Nanobody mutations against the XerC core-binding domain

The target is the core-binding domain of the tyrosine recombinase XerC from Methylobacterium nodulans.

Target sequence: PDLREAAAAWLAVLKTERRFSENTVEAYGRDLRQFLAHLARSGAAPDIPALVALKPRDLRAFMAARRAEGVSGRSLMRALAALRSFARHLD

Starting nanobody, numbered sequentially rather than by an antibody scheme: QVQLVESGGALVQPGGSLRLSCAASGFTLSNYLMRWYRQAPGKEREWVATIWGRGAIIAYEDSVKGRFTISRDDARNTVYLQMNSLKPEDTAVYYCAKSTLAGDFFEDGASWGQGTQVTVSS

In silico complex, binder last:
Amino acid sequence: PDLREAAAAWLAVLKTERRFSENTVEAYGRDLRQFLAHLARSGAAPDIPALVALKPRDLRAFMAARRAEGVSGRSLMRALAALRSFARHLD
Amino acid sequence: QVQLVESGGALVQPGGSLRLSCAASGFTLSNYLMRWYRQAPGKEREWVATIWGRGAIIAYEDSVKGRFTISRDDARNTVYLQMNSLKPEDTAVYYCAKSTLAGDFFEDGASWGQGTQVTVSS
């Protein structure tokens, strides 16, 4: 399974079937990319099996790192919504 | 109602093999992430393996790769963990869990079995 293809399909669903605004789709895509970049810090870009192997503490570490980088609470809450939406798309 | 019943735990010597079973009822396996976890005395529960029915995605914790194999039998609604080349550090209670990817990310209530004890000692 190709994670890039799954992400593209997810964003297309948000835009075409869910009729999200262009700005929201772009923001959700950026949120996912930030998360995937966080996971890639220790090695190769993640794939779907890597996402399946994540623990709740891994998500908390990402959020803590983003907060340490100065990301606002509102942006963090949007990032959580994006990640939940993507996970439900994969389910 | 959802039920998960683990079985097959035993005392085995190092280098031995064991197959654990997780009999599921109340849901169809292929619709969910099915995972094995283990918990050694005095330690936190740790993830071991996952099988995800859609697309047959399988993942393992690094220390068990090559030794453990997760599988499922849809006709019996049962998940298996074949454990080979067992080591003393594999000693733990092994738990089966039913979840979803979204549920795992946000700790939204996985369903758990009661566990089965695996002991590896010389």

All structures and binding outcomes here are computed predictions, and none comes from an experiment.

Mutant 1. Which way does predicted binding move when the binder's Trp52 changes to Asn and Leu101 to Tyr?

Result: Far downward, so the starting design stays. There, Trp52 in CDR2 rests against the target's Val52, Leu90 and Asp91, while Leu101 in CDR3 meets target Ala87 and Leu90 and hydrogen-bonds through its backbone to Asp91. The mutant has no reliable bound pose. Either shrinking the ring or enlarging the leucine could spoil this largely hydrophobic fit.

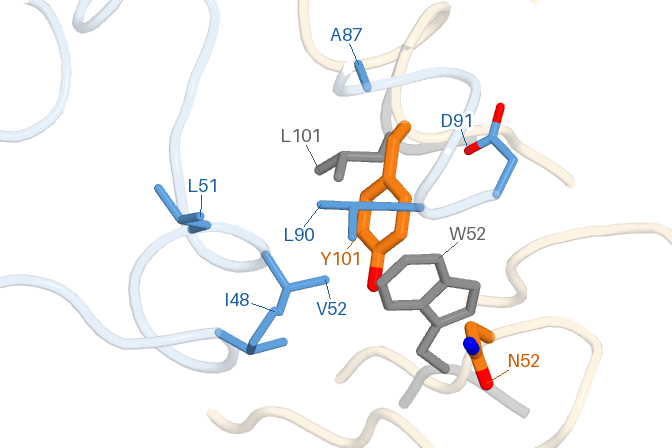
Trp52 to Asn and Leu101 to Tyr, with old side chains gray, new ones orange and target residues, including Val52, Leu90 and Asp91, blue. Each close-up shows one of several predicted models, with close polar atoms joined by dashes; the text follows the consensus of the predictions, so the two can differ.

Mutant 2. Do Leu33 to Ile and Phe106 to Val leave the target more firmly bound than the starting design does?

Result: No, much less firmly in the prediction, and both are dropped. Binder Leu33 in CDR1 touches target Val52, and Phe106 in CDR3 lies against target Leu59, Leu83 and Arg84. The mutant cannot be placed with confidence. Valine may be too short to stand in for the ring, though its effect is not separated from that of isoleucine.

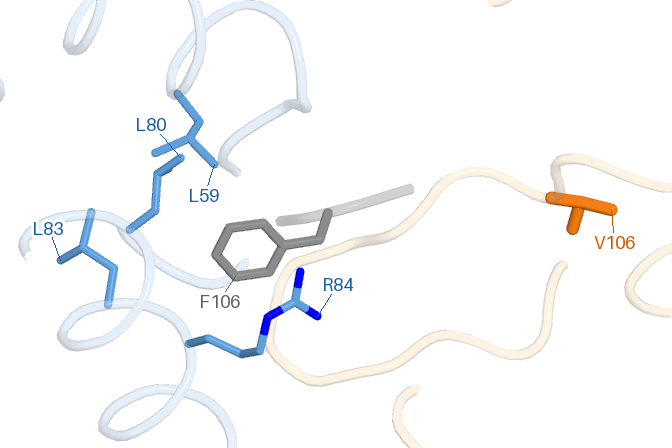
Phe106 to Val, overlaid on the earlier design's pose beside target Leu59, Leu83 and Arg84.

Mutant 3. Can the Phe105 to Ile mutant out-bind the starting design?

Result: Yes, it is predicted to, and it becomes the best design so far. Phenylalanine at this CDR3 position contacts target Leu54 and Ala87; isoleucine keeps Leu54 and exchanges Ala87 for Leu59. A branched aliphatic side chain probably nests between the two leucines better than a flat ring. Ile105 is carried forward.

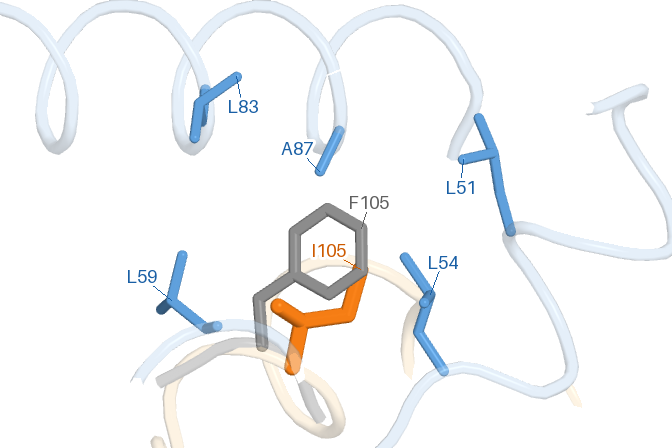
Phe105 to Ile among target Leu54, Leu59 and Ala87.

Mutant 4. Do Ile57 to Tyr and Phe106 to Glu leave binding unchanged?

Result: No, computed binding falls far below the best design so far, and neither is kept. Ile57 in CDR2 covers target Ile48, Pro49 and Val52, and binder Phe106 covers target Leu59, Leu83 and Arg84. No dependable complex emerges for the mutant. Glutamate might pair with the arginine, but a charge beside two leucines is likely costly, and tyrosine may also crowd its own patch.

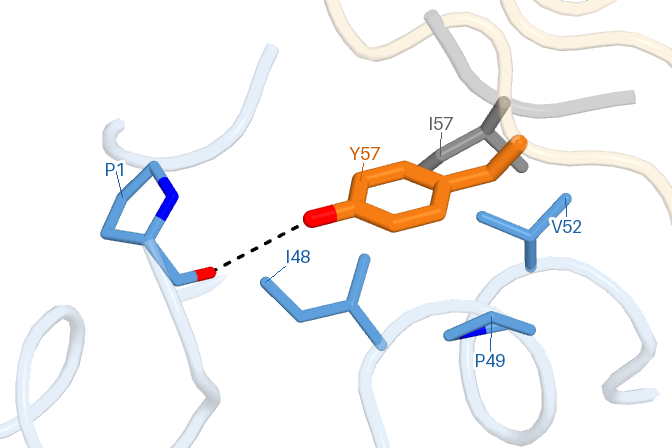
Ile57 to Tyr near target Ile48, Pro49 and Val52.

Mutant 5. Is binding diminished by Arg35 to Val together with Ile105 to Val?

Result: Yes, predicted binding is greatly diminished, and the pair is discarded. Arg35 in CDR1 donates a hydrogen bond to the backbone of target Val52, which a valine side chain cannot do. Shortening binder Ile105 could also loosen its contact with target Leu54 and Leu59. The mutant's pose is too uncertain to confirm either idea.

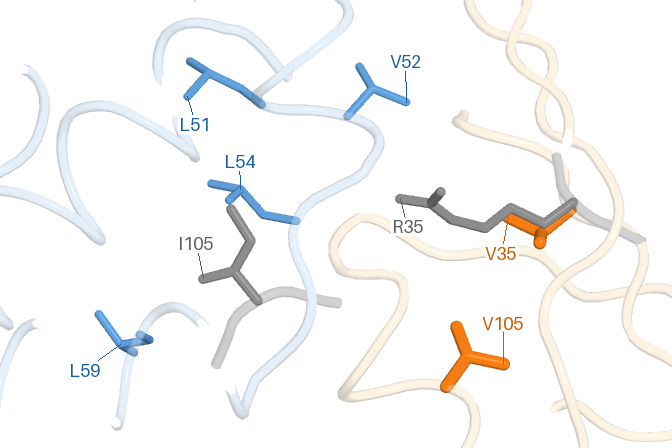
Arg35 to Val and Ile105 to Val, superimposed on the earlier pose with target Val52, Leu54 and Leu59.

Mutant 6. In which direction does binding move with Thr100 to His and Phe106 to Tyr?

Result: Steeply downward in the model, so neither is retained. Thr100 in CDR3 sits against target Asp91, where histidine would need more room. Tyrosine adds a hydroxyl to the ring that meets target Leu59, Leu83 and Arg84. With no trustworthy pose for the mutant, either the added bulk or the added polarity could be responsible.

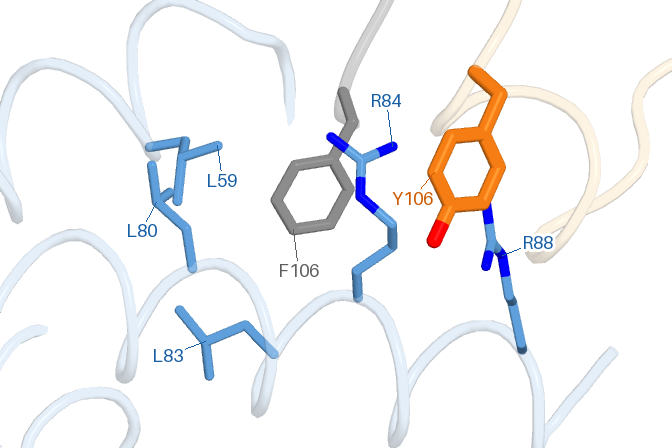
Phe106 to Tyr, placed on the earlier pose among target Leu59, Leu83, Arg84 and Arg88.

Mutant 7. Does Glu107 to Ile hold the target more firmly than the best design so far?

Result: No, the predicted hold is less firm, and Glu107 stays. This CDR3 glutamate leans on target Pro56, whereas isoleucine leaves the proline and only grazes target Arg84. Losing that contact plausibly explains the decline, since a hydrophobic side chain offers little unless it has a surface to settle on.

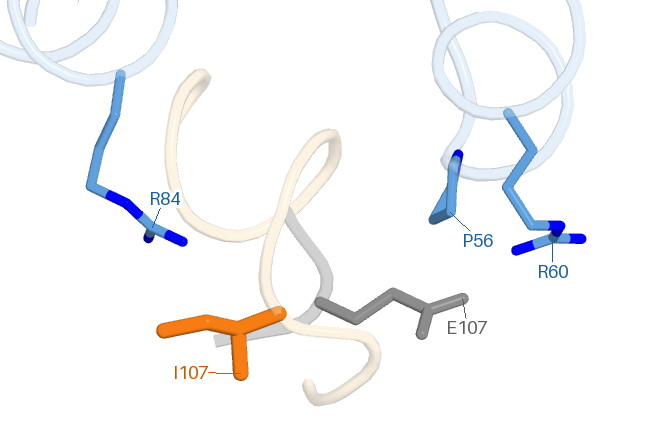
Glu107 to Ile with target Pro56, Arg60 and Arg84.

Mutant 8. Can a mutant carrying Trp52 to Tyr and Ala102 to Asp out-bind the best design so far?

Result: No, it is predicted to fall far short and is set aside. Ala102 in CDR3 fits against target Ala87 and Arg88, with a backbone hydrogen bond to Asp91. An aspartate there might be repelled by that same Asp91, while tyrosine may cover target Val52, Leu90 and Asp91 less fully than tryptophan. Both are inferences, as the mutant finds no convincing pose.

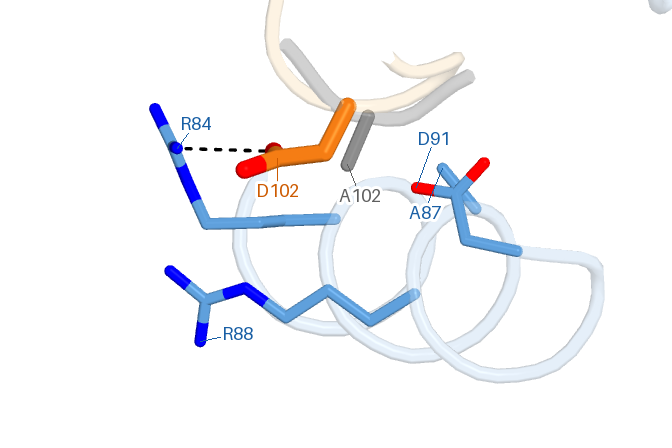
Ala102 to Asp beside target Ala87, Arg88 and Asp91.

Mutant 9. Does Leu101 to Gln leave binding unchanged?

Result: No, predicted binding drops sharply, so Leu101 remains. This mutation alone is enough to leave the bound arrangement unresolved. Glutamine is close to leucine in size and has the same backbone to offer target Asp91, which suggests that target Ala87 and Leu90 need a nonpolar partner of leucine's shape.

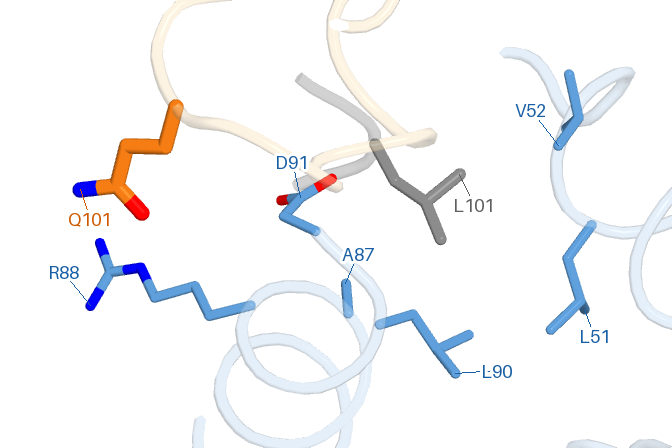
Leu101 to Gln, overlaid on the earlier pose near target Ala87, Leu90 and Asp91.

Mutant 10. Is binding diminished with Leu33 to Tyr and Glu107 to Ser?

Result: Yes, severely in the prediction, and neither goes forward. Tyrosine may be too large for the place where binder Leu33 meets target Val52, and serine may be too short to reach target Pro56 as glutamate does. The model gives no reliable complex, and the two effects cannot be told apart.

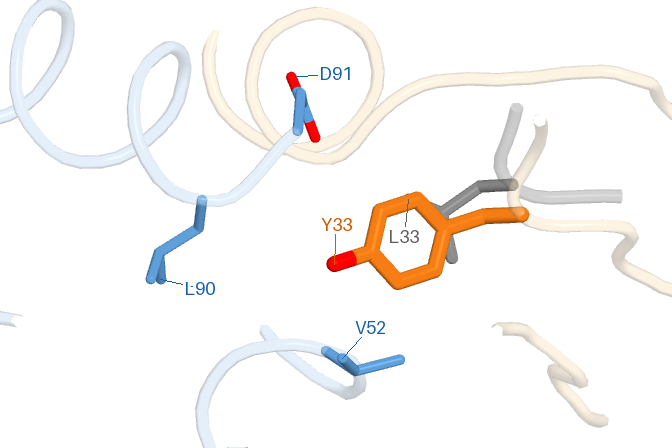
Leu33 to Tyr with target Val52, Leu90 and Asp91.

Mutant 11. Which way does binding move with Phe106 to Met?

Result: Downward, as computed, so Phe106 is kept. Methionine still touches target Arg84 but gives up Leu59 and Leu83, and the neighbouring binder Ile105 loses target Leu54. Hydrophobic character alone seems insufficient here. The rigid ring probably both reaches the leucines and steadies this stretch of CDR3.

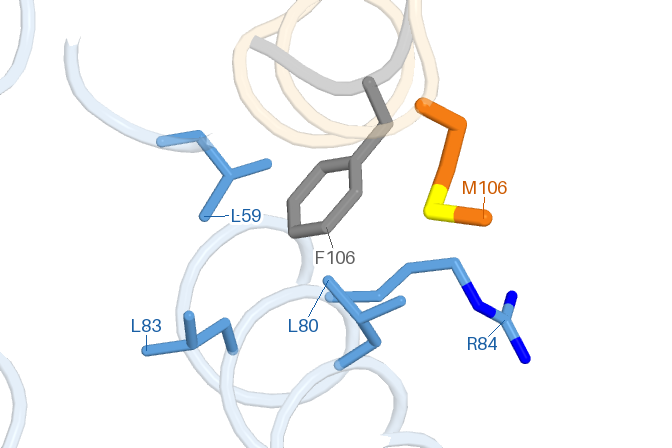
Phe106 to Met among target Leu59, Leu80, Leu83 and Arg84.

Mutant 12. Is the target bound more firmly with Leu101 to Arg than by the best design so far?

Result: No, far less firmly in the model, and the mutation is rejected. Leucine's contacts with target Ala87, Leu90 and Asp91 give way to an undefined pose. Arginine could in principle pair with the aspartate, but like glutamine it appears poorly suited to a snug nonpolar site.

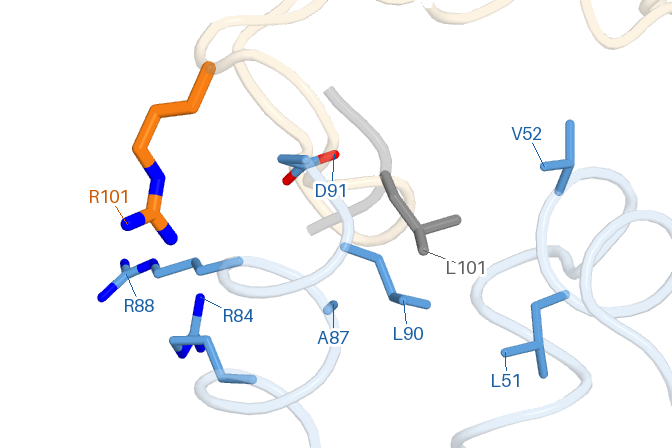
Leu101 to Arg, superimposed on the earlier pose with target Ala87, Arg88, Leu90 and Asp91.

Mutant 13. Can Asp108 to Glu out-bind the best design so far?

Result: No, the prediction is roughly a tie, and the mutation is not adopted here. Asp108 in CDR3 forms a salt bridge with target Arg84, and the longer glutamate reaches both Arg84 and Arg88. The extra bridge brings no clear benefit, perhaps because water competes for these charges and a longer side chain costs more to immobilize.

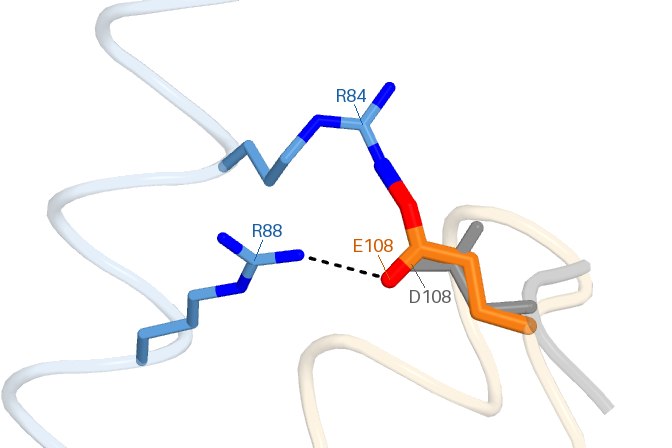
Asp108 to Glu beside target Arg84 and Arg88.

Mutant 14. Does binding stay the same with Ile105 to Phe and Phe106 to Tyr?

Result: No, predicted binding goes down, and both are dropped. Phe105 touches target Leu83 and Ala87 as well as Leu54 and Leu59, and makes a backbone hydrogen bond to Arg84. Tyr106 keeps target Arg84 and hydrogen-bonds to Arg88, but leaves Leu59 and Leu83. Elsewhere, binder Trp52 gains target Ile48, and binder Ala59 gains target Ala53. New contacts thus need not mean a better design. Undoing the favourable Ile105 could itself explain the loss, so the tyrosine's share is unclear.

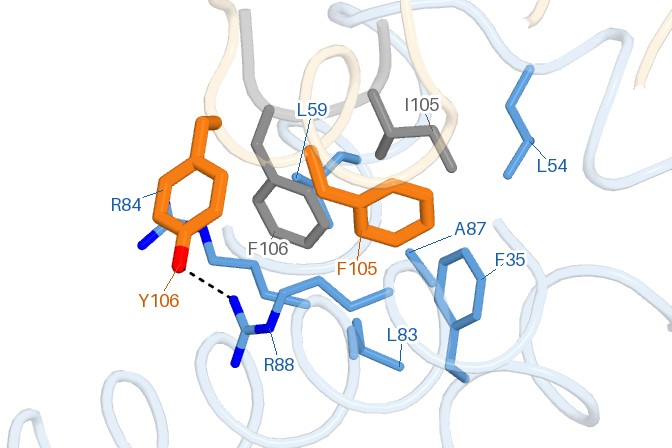
Ile105 to Phe and Phe106 to Tyr with target Leu54, Leu59, Leu83, Arg84 and Arg88.

Mutant 15. Is binding diminished by Ala102 to Lys and Asp104 to Glu?

Result: Yes, modelled binding is diminished, and neither is kept. Lysine preserves alanine's contact with target Ala87 and the backbone bond to Asp91, but trades Arg88 for Arg84, bringing two positive charges close together. Binder position 104, also in CDR3, only brushes target Pro56 with either acid. Repulsion is the likelier cause, though lysine is not tested alone.

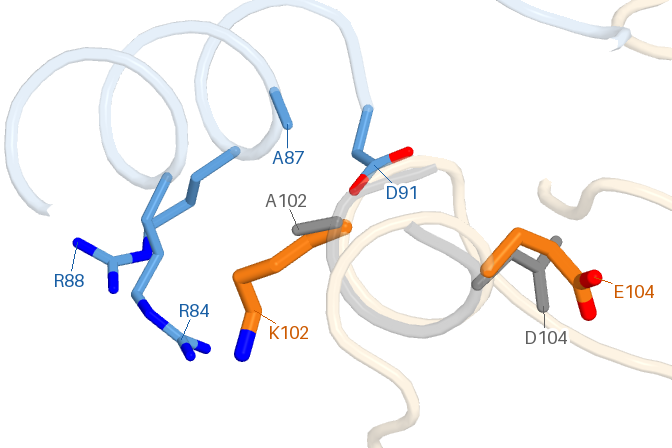
Ala102 to Lys and Asp104 to Glu with target Arg84, Ala87, Arg88 and Asp91.

Mutant 16. In which direction does binding move with Gly55 to Arg and Asp104 to Ala?

Result: Strongly upward in the prediction, and both join the best design so far. Gly55 in CDR2 has no lasting contact, and arginine only skims target Pro1. Ala104, like the aspartate, hardly reaches target Pro56. Binder Trp52 gains target Ile48 and loses Asp91, while binder Ala59 picks up target Ala53. These small shifts do not explain so large a gain. Altered loop shape or overall charge may contribute, and neither mutation can be credited alone.

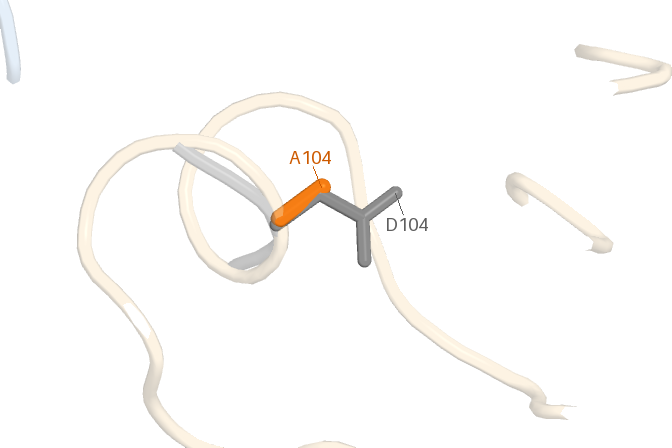
Asp104 to Ala, with no target residue near enough to be drawn.

Mutant 17. Do Ala59 to Ile and Asp108 to Glu leave the target more firmly bound than the best design so far does?

Result: Yes, more firmly as predicted, and both are kept. Ala59 in CDR2 touches only target Ala53, whereas isoleucine also reaches Pro49 and Val52. Glu108 maintains the salt bridge with target Arg84. Binder Arg54 gains hydrogen bonds to the backbone of target Leu90 and Asp91, binder Trp52 exchanges target Ile48 for Asp91, and framework Trp47 loses target Ala53. Since Asp108 to Glu alone is about neutral in mutant 13, the isoleucine's broader hydrophobic contact is the probable source of the gain.

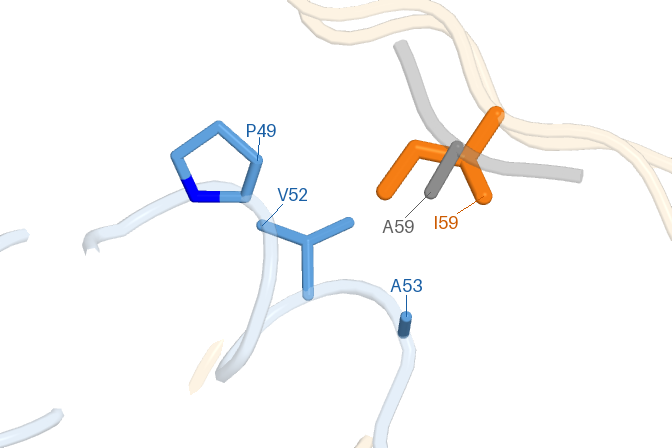
Ala59 to Ile beside target Pro49, Val52 and Ala53.

Mutant 17 is the best design overall and is predicted to bind far better than the start. It carries Gly55 to Arg, Ala59 to Ile, Asp104 to Ala, Phe105 to Ile and Asp108 to Glu.

Final sequence: QVQLVESGGALVQPGGSLRLSCAASGFTLSNYLMRWYRQAPGKEREWVATIWGRRAIIIYEDSVKGRFTISRDDARNTVYLQMNSLKPEDTAVYYCAKSTLAGAIFEEGASWGQGTQVTVSS

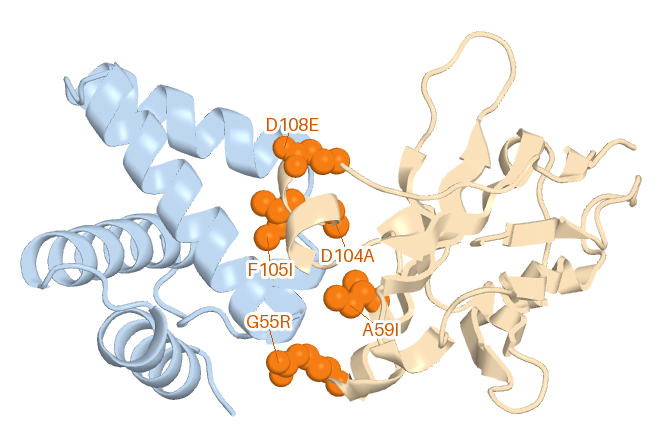
The whole final complex, with the target pale blue, the binder pale orange and side chains that differ from the start as orange spheres.

The predictions favour a binder that covers two hydrophobic areas of this target. Around target Ile48, Pro49, Val52 and Leu90, the final design uses the large ring of Trp52 and the branched side chains of Thr50, Ile57, Ile59 and Leu101. Leucine at 101 has the firmest support, since glutamine or arginine alone causes a large predicted loss. Around target Leu54, Leu59, Leu80 and Leu83, the predictions prefer isoleucine to phenylalanine at binder position 105, and phenylalanine to methionine at 106.

Polar contacts border these areas in the final model. Binder Arg35 hydrogen-bonds to the backbone of target Val52, binder Arg54 and Arg55 to that of target Leu90, and the backbones of binder Leu101 and Ala102 to target Asp91. Framework Glu61 pairs with target Lys55, binder Glu107 rests on target Pro56, and either acid at binder position 108 suits target Arg84. The binder's Arg55 and Ala104 are favoured as a pair.

The predictions argue against polar or charged side chains at binder position 101, giving up the ring at 106, and isoleucine at 107. More tentatively, because the evidence comes from paired mutations, they also discourage shrinking the binder's Trp52, removing its Arg35 or putting a charge in place of its small Ala102.